Mutating a minibinder against a Caldilineaceae DUF5678 protein

Target, a DUF5678 domain-containing protein from a Caldilineaceae bacterium (possibly one domain of it): MAQTQIKEKLNVLIDSLPTEQAELVLDFAILLRQRQAQAVDPNQTAIEANPWETALADAETYWFQLSEATRSQYKGKTVAILHDQILDSDVELAALRERVTRAYPDQPVLYLPADAEQLPPLFVRGPRFQ

Starting binder, 77 residues with three helices: MSLKELSEIVMDRAEMYYYRFLRYLRYLKKKYDLSEEEINEIIREEVESMLKQLEKEFPEEALPFILTFLIIMFPNQ

Co-folded model of the target and the binder:
């Protein structure tokens, strides 16, 4: 689906939303644009991963390599992970994010629901890129 | 779950897919001599794949957040 088609679909959806919900979509976009300053544009991606991307990947790996017993201690919560350390957890993501960003400003913290499953297998684009 | 909380979960989940894709794209760029056109097609295919996957993982009311994520994070598609 081309981005023009995605934008058209989003515009139709937003036009049908109550004002309160449309404001949440705007807030989401604003927050994401702020976080994009830390992200890498895929079209201009360098061959080597930057430290931010590496830290998030390491945090994900660290979490899923923990024992089930350890992970189950956080059932029903979101965990905040930096590199190989669980910083904090909370039932409410907003409260967790507020505390962690205050204590660790501008750090590549991964927020992950403890009950979240690993990502499904990567989609293979075709024989050439396997 | 409130819509606001759902939006935050969507953002974090979509970012996991996004960063995994960046790692895969770097692997491809290192291994192959890709043209810009080939890179753009790989990205376009990933946008379609992410949309399908996120639509399966989340309820319909998440769709505006999913679409917004894709527009912002994949700006030249």
């Amino acid at each position: 689906m081309a981005q023009t088609q995605i934008k058209e679909k989003l515009n139709v959806l937003i036009d049908s939303l109550p004002t309160e919900q449309a404001e949440l979509v705007l807030d989401f976009a604003i927050l994401l644009r702020q976080r994009q300053a830390q992200a890498v544009d895929p079209n201009q991606t360098a061959i080597e991963a930057n430290p931010w991307e590496t830290a998030l990947a390491d945090a994900e790996t660290y979490w899923f390599q923990l024992s089930e017993a350890t992970r189950s201690q956080y059932k029903g919560k979101t965990v905040a992970i930096l590199h190989d350390q669980i910083l904090d957890s909370d039932v409410e993501l907003a409260a967790l994010r507020e505390r962690v960003t205050r204590a660790y400003p501008d750090q590549p913290v991964l927020y992950l629901p403890a009950d979240a499953e690993q990502l499904p297998p990567l989609f293979v684009r075709g024989p050439r890129f396997q | 779950m409130s819509l606001k909380e759902l939006s935050e979960i969507v953002m974090d989940r979509a970012e996991m897919y996004y960063y995994r894709f960046l790692r895969y794209l770097r692997y491809l760029k290192k291994k192959y001599d890709l043209s810009e056109e080939e890179i753009n097609e790989i990205i376009r295919e990933e946008v379609e794949s992410m949309l399908k996957q996120l639509e399966k993982e989340f309820p319909e009311e998440a769709l505006p957040f999913i679409l917004t994520f894709l527009i912002i994070m994949f700006p030249n598609q």

Binder helix 3 and the beginning of helix 1 cover a hydrophobic helical surface that includes target Leu10, Leu24, Phe28 and Leu32. Helix 1 continues past target Arg35, Glu53 and Glu60 and also meets the target loop carrying Leu119 and Leu122. Every structure and effect described here is predicted, and none comes from measurement.

Design 1 is Asn40Glu, in helix 2, where the asparagine only grazes target Asn43. The predicted effect is neutral. Glu40 finds no lasting partner, suggesting a peripheral position, and the starting binder remains the working design.

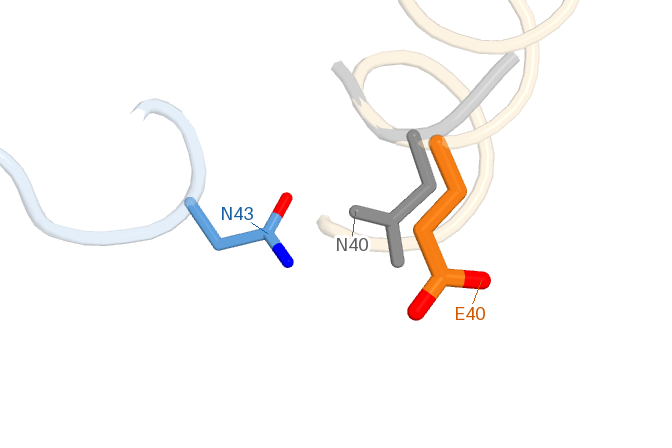
Asn40Glu near target Asn43, with the old side chain gray, the new one orange and the target blue. In every panel, a dashed line is a polar contact in that particular model; some don't hold up in repeat predictions, and the text doesn't count them.

Design 2 is Tyr17Phe/Phe69Met. Tyr17 rests on target Leu119 and Pro120, and Phe69 on target Phe28 and Leu32. The modelled interface deteriorates. Phe17 keeps only Leu119, while Met69 retains both partners. Either the missing hydroxyl or the exchange of a rigid ring for a flexible chain could be responsible.

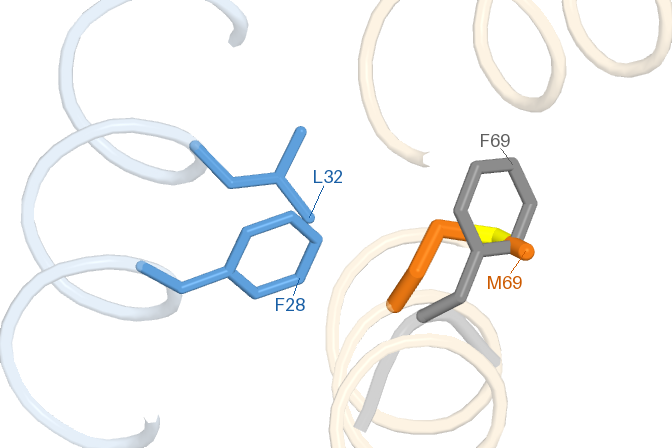
Phe69Met with target Phe28 and Leu32.

Design 3, Phe65Leu/Phe69Leu, replaces two helix 3 rings that together cover target Leu24, Val25, Phe28 and Leu32. The calculation disfavors it. Leu65 no longer reaches target Leu24, although Leu69 keeps its neighbors. The smaller leucines probably fill this hydrophobic surface less completely.

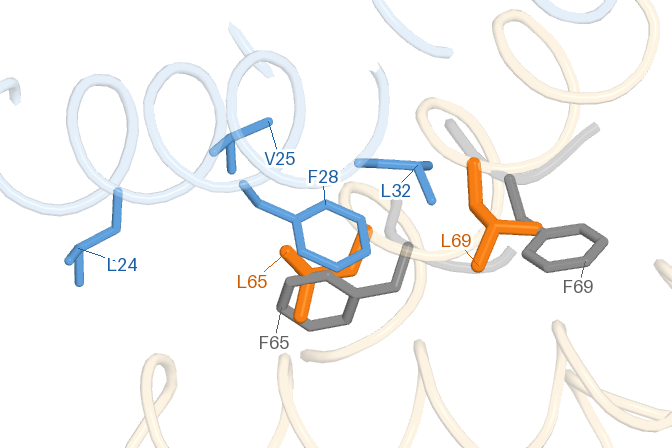
Phe65Leu/Phe69Leu with target Leu24, Val25, Phe28 and Leu32.

Design 4 is Leu25Tyr/Leu70Arg. Leu25, in helix 1, lies against target Pro42, and Leu70, in helix 3, just brushes target Gln3. The modelled interface improves, and this becomes the working design. Tyr25 has no stable target contact, while Arg70 leans on target Ile6. The binder shifts, bringing its Met1 and Ile9 onto target Leu93 and breaking the salt bridge from its Asp12 to target Arg35. The gain may come from this reseating, but cannot be assigned to either mutation alone.

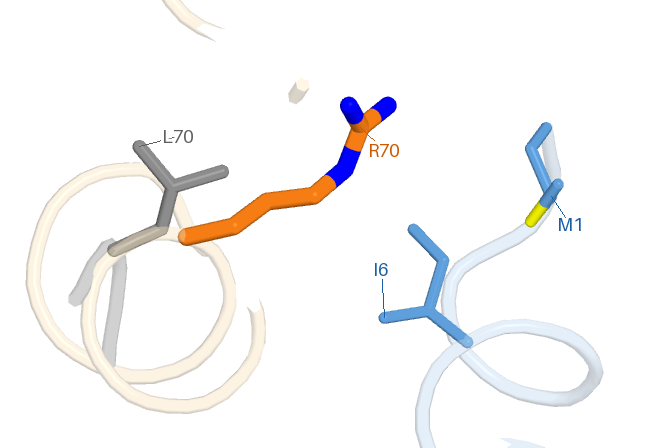
Leu70Arg with target Met1 and Ile6.

Design 5 is Arg20Trp. This helix 1 arginine forms a salt bridge with target Glu60 and lies along target Leu122. The predicted effect is strongly negative. Trp20 keeps Leu122 but cannot pair with the acid, and the binder moves, losing the bridge from its Glu8 to target Arg97. The charge pair at position 20 probably helps hold the helix in place.

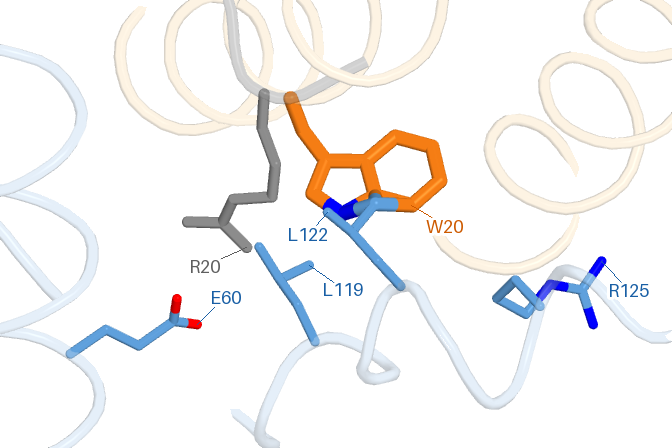
Arg20Trp with target Glu60, Leu119, Leu122 and Arg125.

In design 6, Tyr18Asn replaces a helix 1 ring that sits against target Gln36. The modelled interface deteriorates sharply. Asn18 makes no persistent contact, and binder contacts with target Leu119 and Leu122 are lost elsewhere. Asparagine seems too short to span the gap that tyrosine fills.

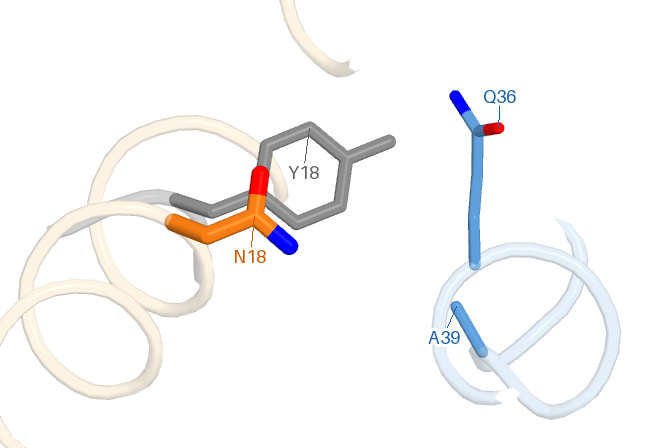
Tyr18Asn with target Gln36 and Ala39.

Design 7 is Met11Leu/Glu15Lys, both in helix 1. Met11 touches target Phe28, Leu31 and Leu32, and Glu15 pairs with target Arg35. The combination is disfavored by the calculation. Leu11 loses Leu31, Lys15 pairs with target Glu53 instead, and binder Arg20 loses its bridge to target Glu60. The new charge pairing apparently does not repay the lost bridges and packing.

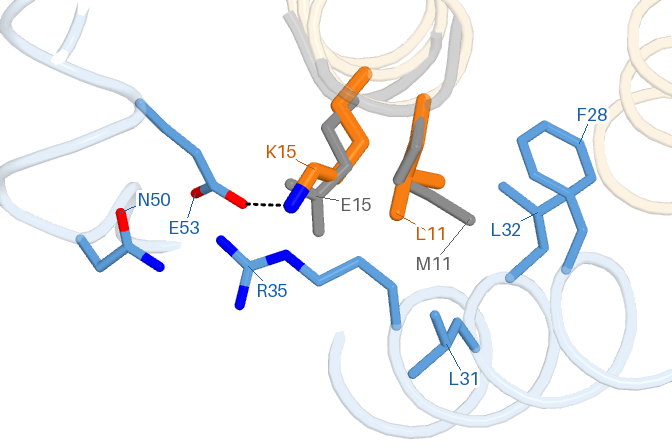
Met11Leu/Glu15Lys with target Phe28, Leu31, Leu32, Arg35 and Glu53.

Design 8 is Phe65Arg/Leu67Tyr, in helix 3. Phe65 covers target Leu24, Val25 and Phe28, while Leu67 sits among target Ile6, Lys9 and Leu10. The calculation heavily disfavors it. The binder cannot be placed reliably, so its new contacts are unknown. A charge on a hydrophobic patch and crowding by the larger tyrosine are both plausible causes.

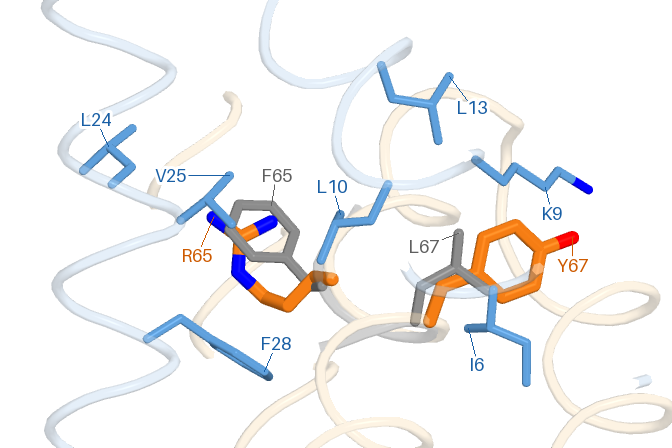
Phe65Arg/Leu67Tyr laid onto the working design's pose, with target Ile6, Lys9, Leu10, Leu24, Val25 and Phe28.

Design 9 is Arg13Glu/Leu63Met. Arg13, in helix 1, skims the target strand from Leu110 to Pro113, and Leu63, in helix 3, contacts target Leu13. There is a large negative predicted effect. The binder shifts, leaving Glu13 in faint contact with target Leu93, and Met63 with target Lys9 and Leu13. Looser packing or the charge reversal may contribute.

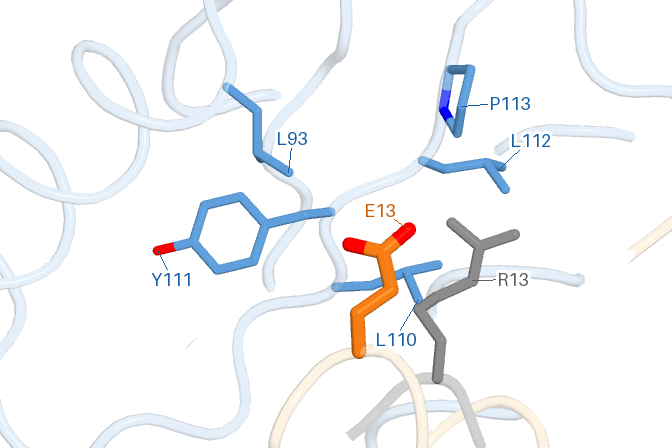
Arg13Glu with target Leu93 and Leu110 to Pro113.

Design 10 is Glu46Arg, at a helix 2 position that rests on target Leu122. The predicted effect is positive, and the mutation joins Leu25Tyr/Leu70Arg in the working design. Arg46 keeps Leu122 and adds a hydrogen bond to the backbone of target Pro121. Arginine can donate to a backbone carbonyl where glutamate cannot, which seems to outweigh the nearby like charge of target Arg125.

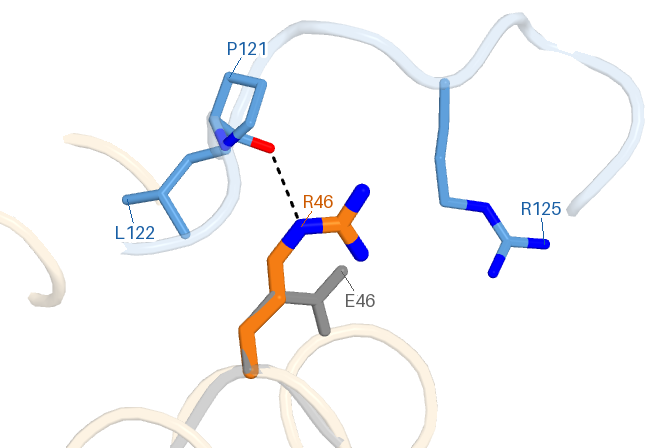
Glu46Arg with target Pro121, Leu122 and Arg125.

Design 11 is Ile9Met/Gln53Pro. Ile9, in helix 1, meets target Leu93, Arg97 and Tyr111. Gln53, in helix 2, touches target Leu119 and hydrogen bonds to the backbone of target Glu117. The modelled interface deteriorates greatly. Met9 loses Tyr111, and Pro53 loses both partners. Proline may also distort the helix, since it lacks a backbone amide hydrogen.

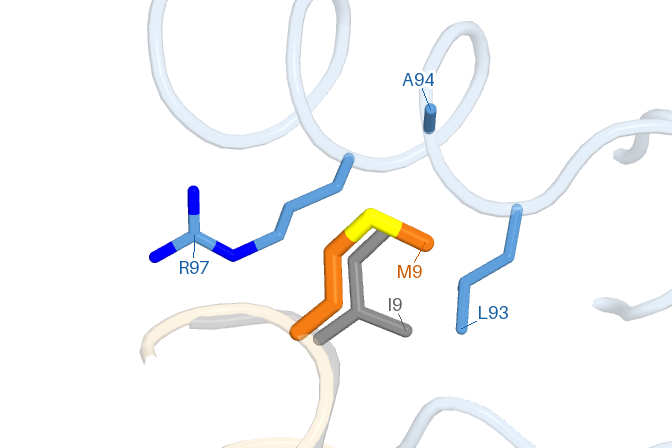
Ile9Met with target Leu93, Ala94 and Arg97, the old binder laid onto the new pose.

Design 12 is Val10Leu/Leu34Thr. Val10, in helix 1, contacts target Phe28, whereas Leu34, in a binder loop, has no regular target partner. The pair is strongly disfavored by the calculation. Binder Leu10 still meets Phe28 and Thr34 stays unengaged, so their contacts do not explain the result.

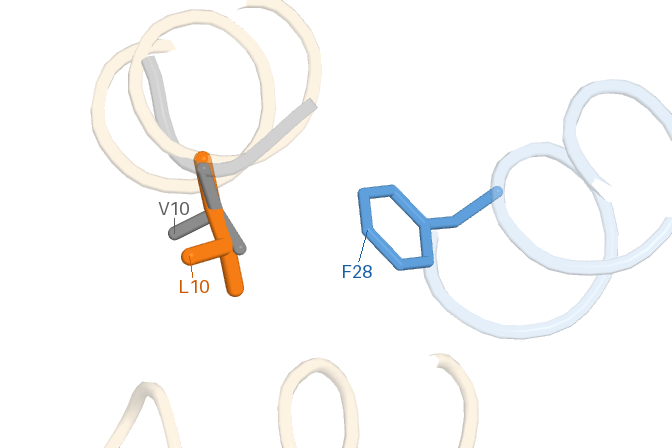
Val10Leu with target Phe28.

In design 13, Met11Phe/Met50Phe changes the helix 1 methionine on target Phe28, Leu31 and Leu32 and the helix 2 methionine on target Leu119. The predicted effect is negative and large. Both rings keep those partners, and Phe11 adds target Arg35, but binder Tyr18 and Pro64 lose target Gln36 and Val25, respectively. The rigid rings may prop neighboring surfaces apart.

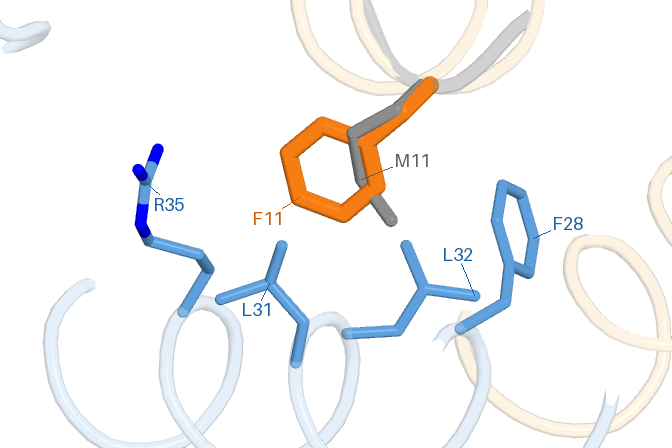
Met11Phe with target Phe28, Leu31, Leu32 and Arg35.

Design 14, Gln53Tyr, changes only the glutamine that bonds to the backbone of target Glu117 and touches target Leu119. The modelled interface deteriorates severely. Tyr53 merely grazes target Glu117 and Pro120, and the hydrogen bond is gone. As in design 11, the result is consistent with glutamine having a length and donor group suited to this loop.

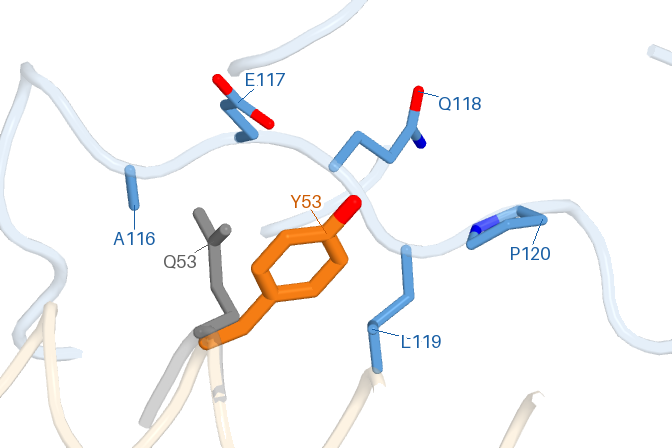
Gln53Tyr with target Ala116 to Pro120.

Design 15 is Glu15Gln/Phe21Thr, in helix 1. Glu15 bridges to target Arg35 and hydrogen bonds to target Asn50, while Phe21 lies on target Leu122. The calculation disfavors it by a wide margin. Gln15 touches Arg35 but makes neither polar bond, Thr21 loses contact, and binder Tyr24 gives up a hydrogen bond to the target loop. Both designs that remove the acid at position 15 fare worse, suggesting that its charge matters, though neither isolates it.

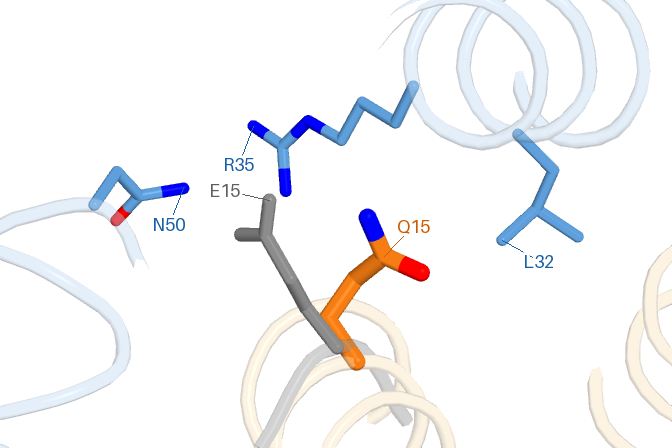
Glu15Gln with target Leu32, Arg35 and Asn50.

Design 16 is Thr68Asp, where helix 3 presses against target Phe28 and Ala29. A strongly negative effect is predicted. Asp68 has the same neighbors, so the likely cost is stripping water from a carboxylate in a hydrophobic site with no compensating charge.

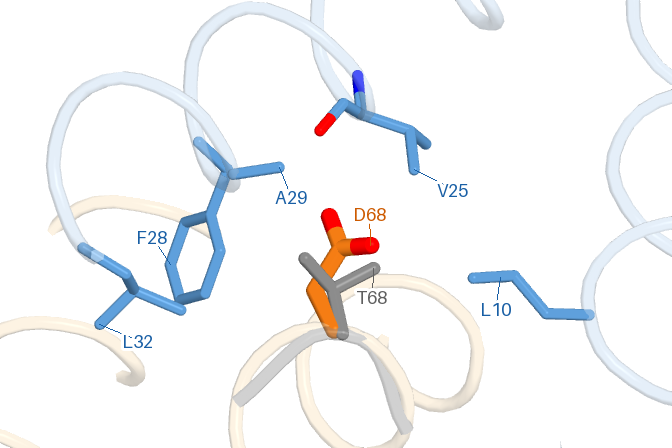
Thr68Asp with target Leu10, Val25, Phe28, Ala29 and Leu32.

The best overall is design 10, carrying Leu25Tyr/Glu46Arg/Leu70Arg. The calculation favors it greatly over the starting binder, and its interface is predicted with confidence.

Final sequence: MSLKELSEIVMDRAEMYYYRFLRYYRYLKKKYDLSEEEINEIIRERVESMLKQLEKEFPEEALPFILTFRIIMFPNQ

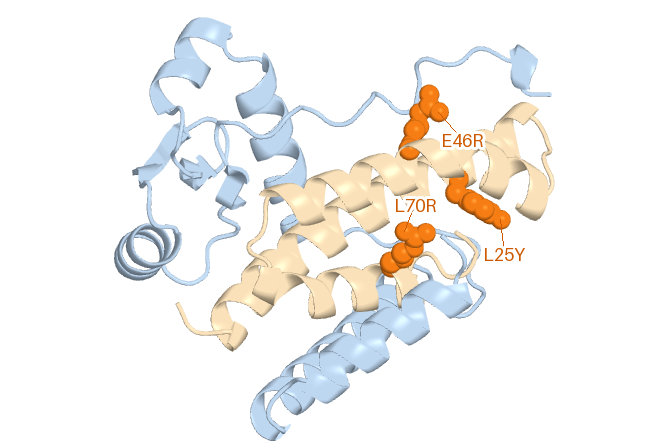
The final complex, with the target pale blue, the binder pale orange and the side chains from Leu25Tyr/Glu46Arg/Leu70Arg as orange spheres.

The predictions favor a closely fitted, uncharged binder face against the target's hydrophobic helices around Phe28. On the binder, that means aromatic rings at 65 and 69, flexible methionine at 11, leucines at 63 and 67, and a small neutral residue at 68. Binder Ile71, Ile72 and Met73 extend this face but are untested.

Around that core, the predictions favor matched polar groups: an acid at binder 15 for target Arg35, arginine at 20 for target Glu60, and hydrogen bond donors at 46 and 53, here arginine and glutamine, for the target loop backbone. Rings at binder 18 and 21 supply packing against target Gln36 and Leu122, and binder Tyr25 and Arg70 are supported as a pair. The calculation argues against charge facing target Phe28, broken salt bridges, shortened aromatic contacts and extra bulk where methionine already fits, although several of these lessons rest on paired mutations.